# Antibody Fv design against a Saccharibacter floricola nuclease

A lysine at the end of a helix stands out at this site on a nuclease from Saccharibacter floricola, with three aspartates of the starting antibody gathered around its charge. None of these binders has been made or assayed, so all structures and binding effects here are computed.

Target sequence, possibly one domain of the protein: MQNKPHPLTIIARKYNITMTPHELETILTEIGLSNSALARHVNRSEGNVRQWRKGVSKIPDDVAEWLREYHYFFQKNPPPQRKG

Starting Fv: VH: DVQLQESGPSLVKPSQTLSLTCSVTGDSVTSNDWSWIRKFPGNRLEYMGFVDDDGEKEYNPSLKSRISITRDTSKNQYYLDLNSVTTEDTATYYCANLKHDYWGQGTLVTVSA VL: DIVLTQSPATLSVTPGNSVSLSCRASQSVDSNLHWYQQKSHESPRLLIKYASELLSGIPSRFSGSGSGTDFTLSINSVETEDFGMYFCQQPYDDIHTFGGGTKLEIK

Folding the sequences together gives this model.
């Protein structure tokens, strides 16, 4: 396990980069994570997740950091594919 | 550009249903999230809930099943129904879109025997 | 519910002087804290969103600061048009809440 955070986490911390609704949507779509699944992972309501995606409120910093790390891991470790 | 206007009764008796209409001009009721907010005597504001562009609704749990927010796309209106009112529901009611800071003028509803 | 406590309840100021209004949240809301102004017989008007983002068209004498639980709205060199009620609001929780308000009045 690396001792250093993901490069995007470092940049977000240094420049105080809030996750936008567009970035959130991109991540959720690429990972295939539903509103209900995200809500369960972070112990929030589906209503909160919908509000974040619509820009009614900003996604919490800790949830955003977790999503960026999870997305990076997912991209580096894609699911195994059956050969066709 | 975008204007919101509340309409409905100014006096409602206890145990009745409070029904208000918000008329939207300058935007479609199906292209935004539309909220109801109320201001009690003494200046306390309460967020009541909304209906979104997909027709999904979210309500303040303190209002539980008493509240219903609906819309009518043909009239470009959305509605508040608050069942079983008491004198504690006396307030000025606003329709609003909080994301874009659109507000109606507010309408005072008094609940009294 | 997240409780927002505004202080002071009333703030008397002579035009030209500067003031600060406080909003304290019962738990962290990160930067999800907005400031509204409401003058008599008018609807609320958003001044600052996300703690410090001044809306277009709002005078630069208004500013906001804070994160987590402690937030401040500052008005540098208060003008006569600034008197009225000020509310903070949090959209952090799915149950949005407002503070009790601060009345800014002429001294």
């Amino acid at each position: 396990m690396q001792n250093k955070p993901h490069p995007l986490t470092i940049i977000a911390r240094k420049y105080n980069i809030t996750m936008t609704p567009h970035e959130l949507e991109t991540i959720l779509t690429e990972i295939g994570l539903s509103n209900s699944a995200l809500a369960r992972h972070v112990n929030r309501s589906e209503g909160n997740v919908r509000q974040w995606r619509k820009g009614v409120s900003k996604i919490p910093d800790d949830v955003a950091e977790w999503l960026r790390e999870y997305h990076y891991f997912f991209q580096k470790n894609p699911p195994p594919q059956r050969k066709g | 550009d975008v204007q919101l206007q509340e309409s409905g009764p100014s006096l409602v008796k206890p145990s009745q249903t409070l029904s208000l209409t918000c008329s939207v001009t300058g935007d479609s009721v199906t292209s935004n999230d539309w909220s109801w907010i109320r201001k009690f005597p003494g200046n306390r504001l309460e967020y009541m809930g909304f209906v979104d562009d997909d027709g999904e609704k979210e309500y303040n749990p303190s209002l539980k099943s008493r509240i219903s927010i609906t819309r009518d796309t043909s009239k470009n209106q959305y509605y508040l129904d608050l069942n079983s009112v008491t004198t504690e529901d006396t307030a000025t009611y606003y329709c609003a879109n909080l994301k874009h800071d659109y507000w109606g003028q507010g309408t005072l509803v008094t609940v009294s025997a | 519910d997240i409780v927002l406590t505004q202080s002071p309840a009333t703030l008397s100021v002579t035009p030209g002087n500067s003031v600060s209004l406080s909003c304290r949240a019962s738990q962290s809301v990160d930067s999800n804290l907005h400031w509204y102004q409401q003058k008599s017989h008018e609807s609320p008007r958003l001044l600052i969103k996300y703690a410090s983002e001044l809306l277009s068209g709002i005078p630069s004498r208004f500013s906001g600061s804070g994160s987590g639980t402690d937030f401040t709205l500052s008005i540098n060199s208060v003008e006569t048009e600034d008197f009225g009620m000020y509310f903070c609001q949090q959209p952090y929780d799915d149950i949005h809440t407002f503070g009790g308000g601060t009345k800014l009045e002429i001294k």

HC and LC mark heavy- and light-chain residues, numbered sequentially along each chain; residues without a prefix belong to the target. The lysine is K54, on a helix that also carries G47, N48, R50 and Q51. R44 and S45 lie in the loop before it, and G55 to P60 in the loop after. Each variant is built on, and compared with, the best design so far, called the incumbent.

1. HC D52V + HC K99D is predicted to bind more weakly than the starting design, which stays the incumbent. HC D52 in CDR-H2 forms a salt bridge with K54, and HC K99 in CDR-H3 hydrogen-bonds to that residue's backbone. Valine cannot pair with a charge and aspartate cannot donate that bond, but the variant has no reliable pose to show which matters.

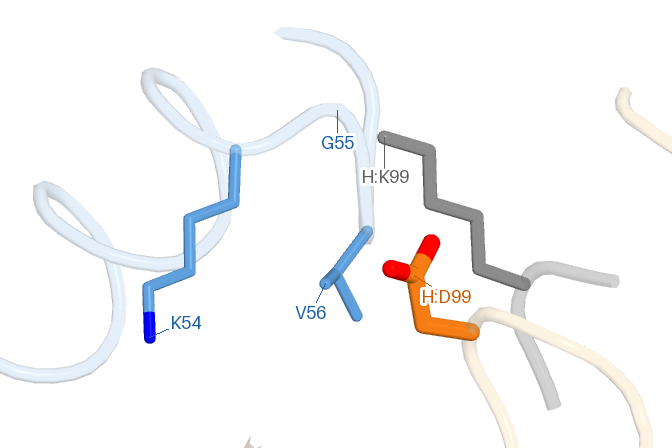
HC K99D beside K54, G55 and V56, with the old side chain gray, the new one orange and target residues blue. These views use one predicted model apiece and draw its polar contacts as dashes; only those that persist from model to model count as bonds in the text.

2. LC D30M + LC N32M is a predicted loss. These CDR-L1 residues hydrogen-bond to the backbone of D61 and K58, respectively. Methionine suits neither role, which may explain the result, although the variant's placement is too uncertain to tell.

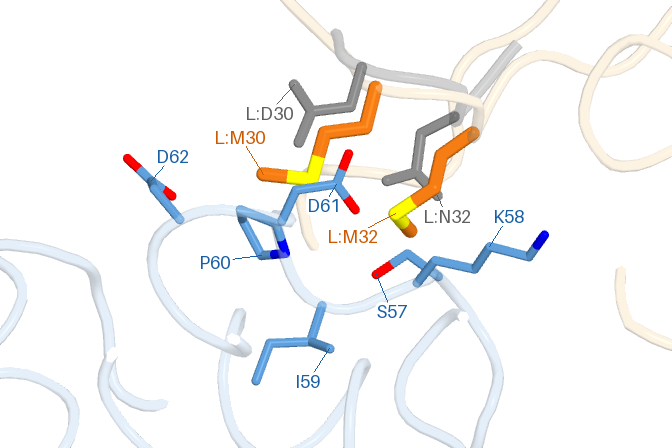
LC D30M + LC N32M beside K58, P60 and D61, with the variant laid onto the earlier pose.

3. HC D53R + LC Y50G is inferior by the score. Arginine puts a positive charge where HC D53 pairs with K54. Glycine removes the CDR-L2 tyrosine that lies against S57 and K58 and hydrogen-bonds to the G55 backbone. Either could be costly, and no dependable model of the complex emerges.

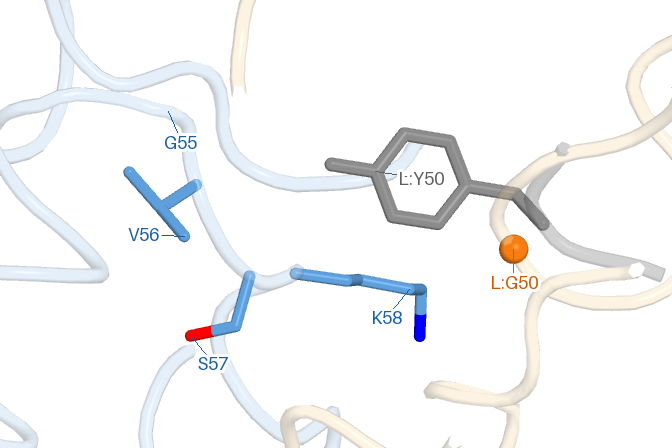
LC Y50G beside G55, V56, S57 and K58.

4. HC D33E leaves predicted binding about the same and is not kept. The longer acid in CDR-H1 still forms a salt bridge with K54, while CDR-L3 gives up contacts with R44, S45 and S57. The extra reach brings no evident advantage.

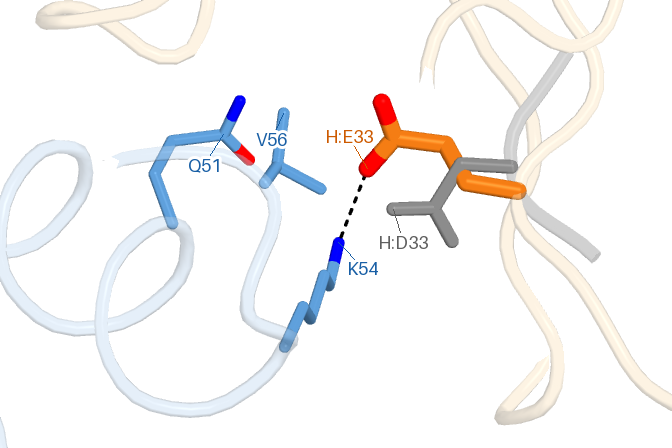
HC D33E beside Q51, K54 and V56.

5. LC H96T is expected to hurt. The CDR-L3 histidine hydrogen-bonds to Q51, and threonine is probably too short to take over. That remains an inference, since the variant cannot be placed with confidence.

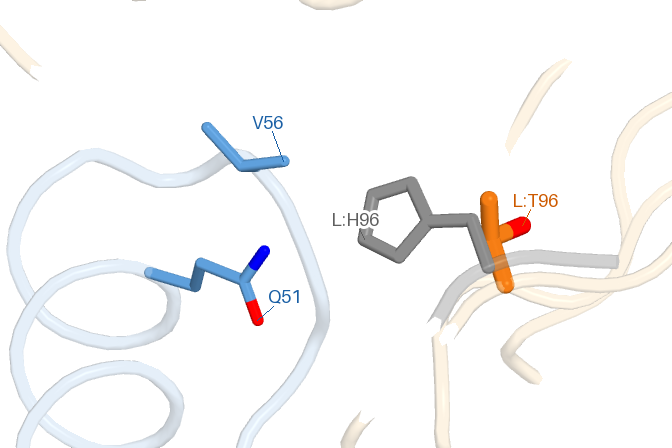
LC H96T beside Q51 and V56.

6. HC E58D + LC D93T is level by the score, so the incumbent stands. Shortening the CDR-H2 acid trades its salt bridge with R50 for glancing contact, and LC 93 only grazes the target with either side chain. That salt bridge appears dispensable here.

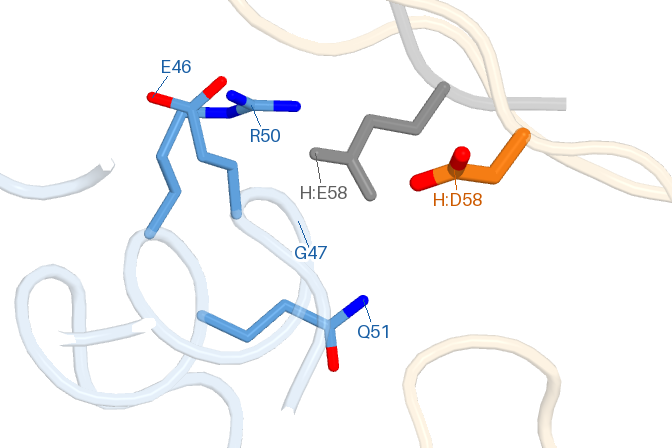
HC E58D beside E46, G47, R50 and Q51.

7. HC D33Q + LC Y92K is predicted to bind more tightly and becomes the incumbent. HC Q33 exchanges the K54 salt bridge for a hydrogen bond to Q51, while HC D54 steps in to pair with K54. LC K92 loses the tyrosine's contacts with R44 and P60 and bonds through its backbone to N48 and S57. LC D30 also gains a salt bridge with R44. With so much rearranged, neither substitution can take the credit alone.

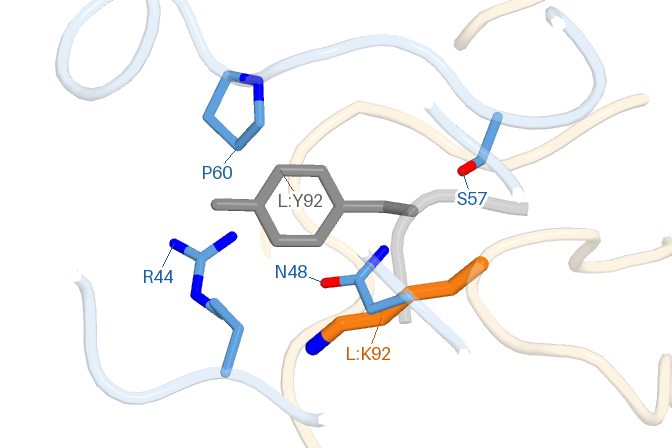
LC Y92K beside R44, N48, S57 and P60.

8. HC E56Y is a predicted gain and is carried forward. The glutamate in CDR-H2 has no stable partner, whereas tyrosine rests against R50 and hydrogen-bonds to it. An aromatic ring suits the flat, charged end of an arginine, which plausibly outweighs the loss of the HC E58 salt bridge with R50.

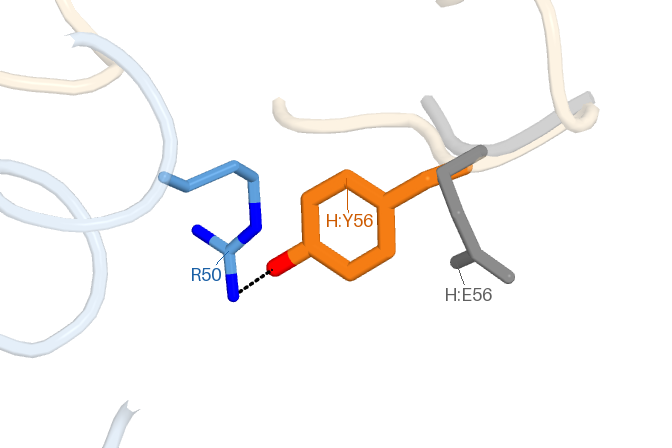
HC E56Y beside R50.

9. HC D54E + LC D93S is expected to hurt and is dropped. The longer HC acid switches from K54 to R50, and HC Y56 loses its hydrogen bond to that arginine. LC D93, which in the incumbent engages S45, G47 and N48, becomes a serine that only skims N48. Either change could account for the decline.

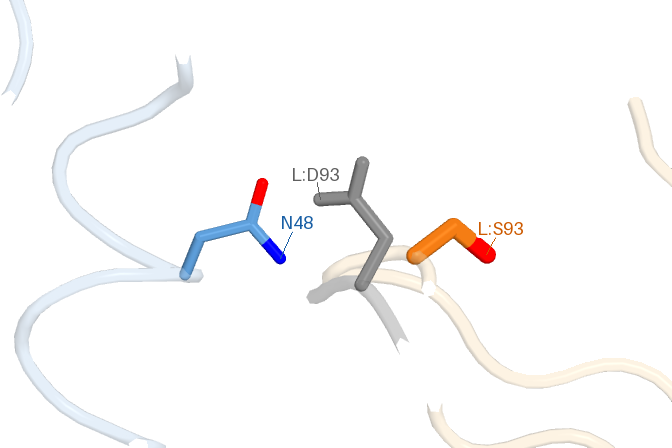
LC D93S beside N48, with the old binder laid onto the new pose.

10. LC K92Y is superior by the score, and the restored tyrosine joins the incumbent. Lysine sits unfavorably near the positive R44; tyrosine hydrogen-bonds to it, covers P60 and keeps the backbone bond to N48. HC D52 and HC D54 also gain salt bridges with R50. This hints that HC D33Q was the useful half of variant 7, though it is never tried alone.

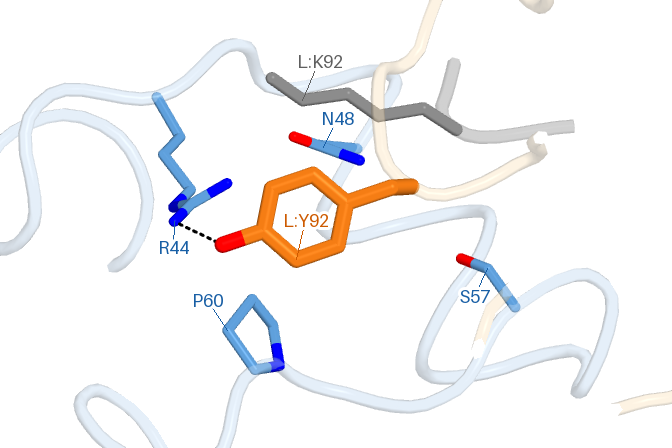
LC K92Y beside R44, N48, S57 and P60.

11. LC D93E makes no clear difference to predicted binding and is set aside. Both acids make only marginal contact with N48 and Q51, so the added length seems to find nothing to hold.

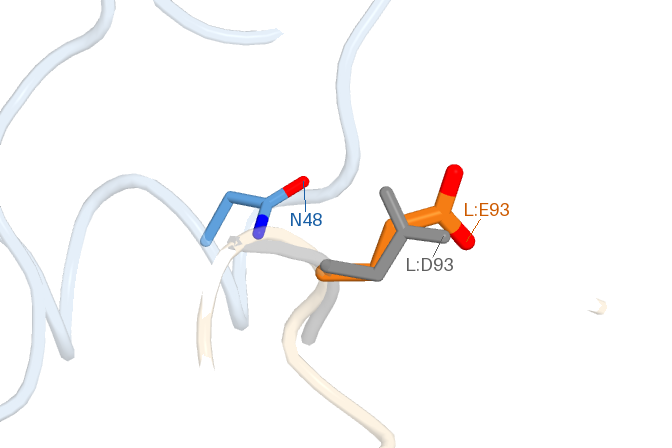
LC D93E beside N48.

12. HC E58S is predicted to bind more weakly, leaving the incumbent in place. The glutamate now hydrogen-bonds to the G47 backbone, while serine makes no lasting contact. HC Y56 also loses contacts with E46 and G47, so the acid may help seat CDR-H2 at the start of the helix.

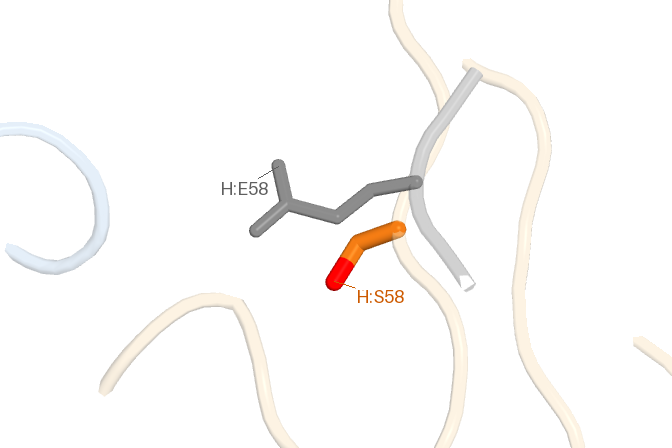
HC E58S, with the old binder laid onto the new pose and no target residue near enough to draw.

13. HC K99L + LC D94V is expected to help, and both substitutions are carried forward. Leucine gives up the lysine's contacts with K54 and nestles against G55 and V56. Valine loses the aspartate's hydrogen bond to S45 but keeps its packing on G47 and N48 and its backbone bond to Q51. HC F50 also comes to rest on G47. Nonpolar side chains plausibly suit these uncharged patches, though the two contributions cannot be separated.

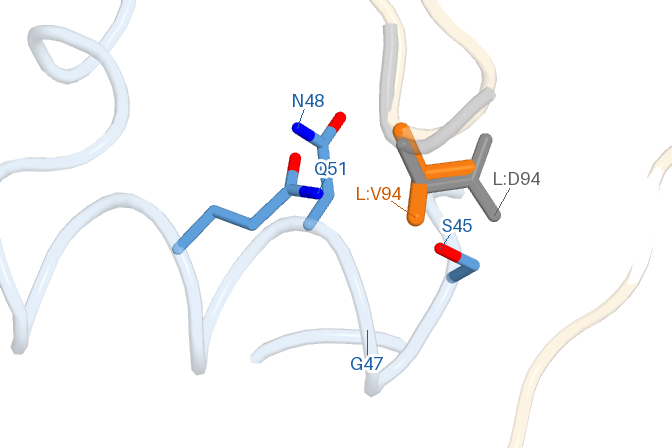
LC D94V beside S45, G47, N48 and Q51.

14. LC D30K is a predicted loss and is not kept. The aspartate lies near the like-charged D61, so a lysine might seem a natural partner. Yet the aspartate also packs against D61 and hydrogen-bonds to its backbone, while lysine forms no persistent contact. Those close contacts apparently outweigh the repulsion.

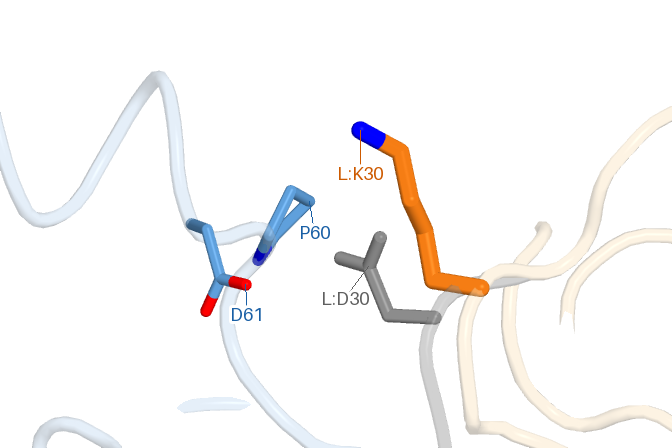
LC D30K beside P60 and D61.

15. HC Y56E is far inferior by the score, and the tyrosine stays. In the incumbent it spans E46, G47 and R50 and hydrogen-bonds to the G47 backbone. Glutamate touches only R50, and HC D52 loses both its salt bridges. In agreement with variant 8, the broad ring seems to offer more than an opposite charge does.

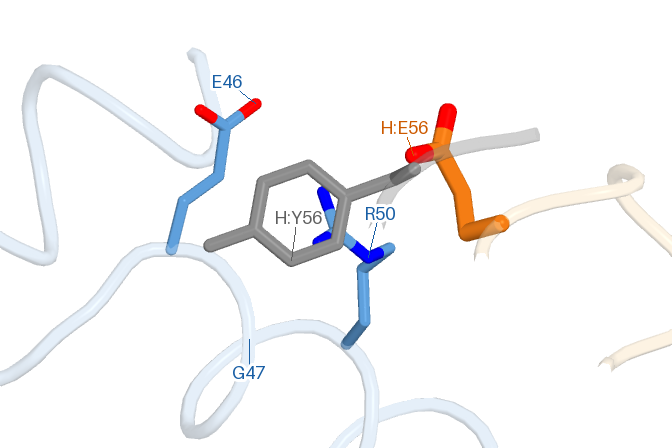
HC Y56E beside E46, G47 and R50.

16. LC Y50D + LC V94K is predicted to bind much more weakly and is discarded. Aspartate retains contact with K58 but loses the tyrosine's hold on G55 and S57, and the LC E53 salt bridge with K58 disappears. Lysine leaves G47, N48 and Q51 for S45 and the like-charged R44. Both sites look disrupted, so the cost cannot be assigned to one.

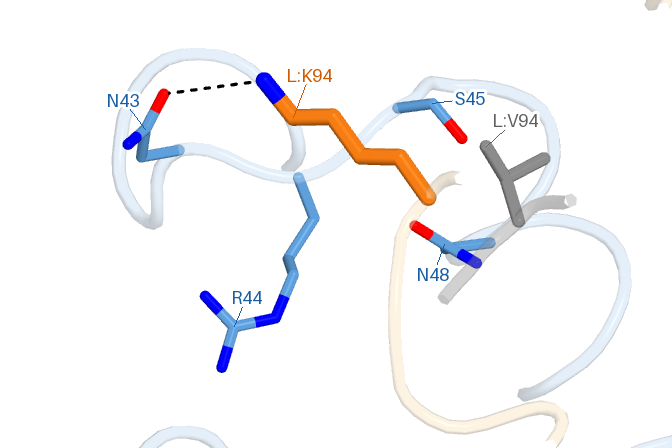
LC V94K beside N43, R44, S45 and N48, with the old binder laid onto the new pose.

17. LC H96N is a large predicted loss, and the histidine is retained. Asparagine can form hydrogen bonds, but here it loses Q51 and finds no other partner. Together with variant 5, this suggests that the position needs histidine's reach and shape as well as polarity.

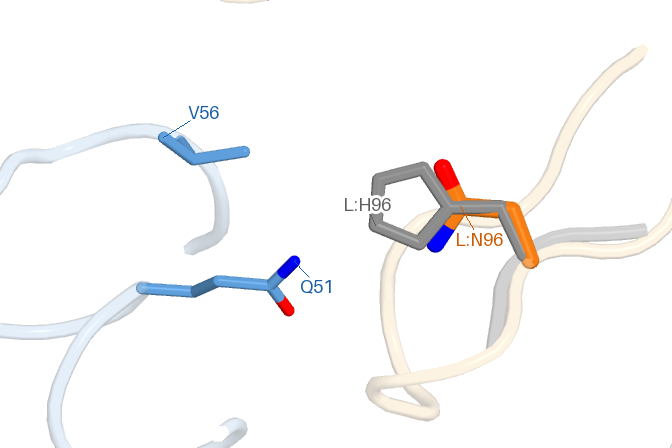
LC H96N beside Q51 and V56.

18. LC V94I is expected to hurt and is not adopted. Isoleucine still packs on G47 and N48, but the backbone hydrogen bond to Q51 is gone. The extra carbon may push the loop out of position in a tight space.

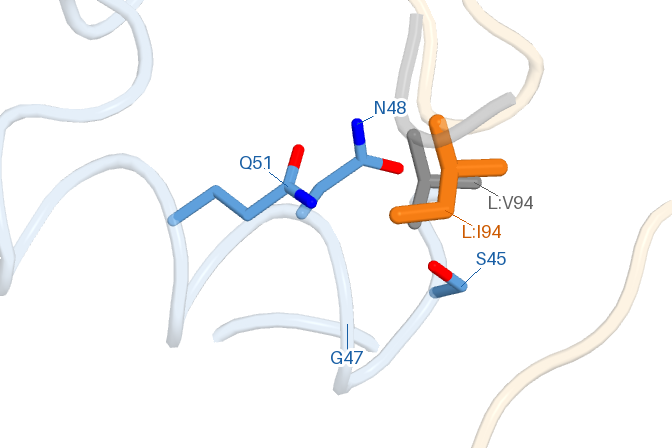
LC V94I beside S45, G47, N48 and Q51.

The best design overall is variant 13, which differs from the start by HC D33Q + HC E56Y + HC K99L + LC D94V. It is predicted to bind far more tightly than the start, and its interface is modelled with confidence.

Final Fv: VH: DVQLQESGPSLVKPSQTLSLTCSVTGDSVTSNQWSWIRKFPGNRLEYMGFVDDDGYKEYNPSLKSRISITRDTSKNQYYLDLNSVTTEDTATYYCANLLHDYWGQGTLVTVSA VL: DIVLTQSPATLSVTPGNSVSLSCRASQSVDSNLHWYQQKSHESPRLLIKYASELLSGIPSRFSGSGSGTDFTLSINSVETEDFGMYFCQQPYDVIHTFGGGTKLEIK

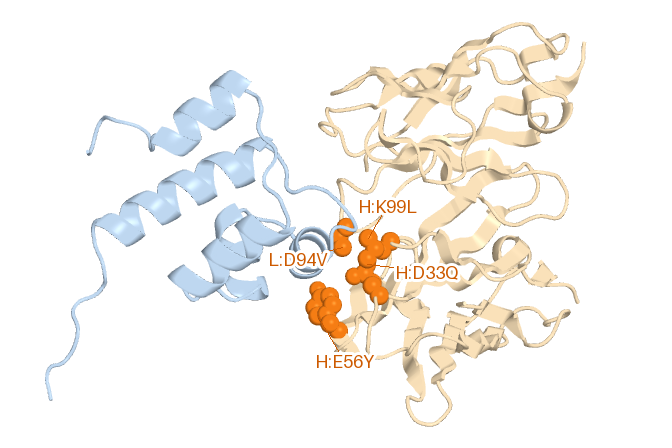
The final complex, with the target pale blue, the binder pale orange and side chains that differ from the start as orange spheres.

The predictions favor a binder that combines acids facing the helix's positive charges with close packing on its uncharged surface. HC D52, HC D53 and HC D54 pair with R50 and K54, and LC E53 with K58. The clearest single-residue preferences are tyrosine at HC 56, across E46, G47 and R50, and histidine at LC 96, bonded to Q51. Tyrosine is also preferred over lysine at LC 92 beside P60, and LC D30 and HC E58 supply bonds to the target's backbone.

On evidence from paired substitutions, the models also favor neutral glutamine at HC 33, leucine at HC 99 against G55 and V56, a compact valine at LC 94, and keeping LC Y50 along the S57–K58 loop. They argue against shorter side chains at LC 96, serine at HC 58, extra bulk at LC 94, lysine near R44, and swaps that match a charge at the expense of packing or a backbone bond.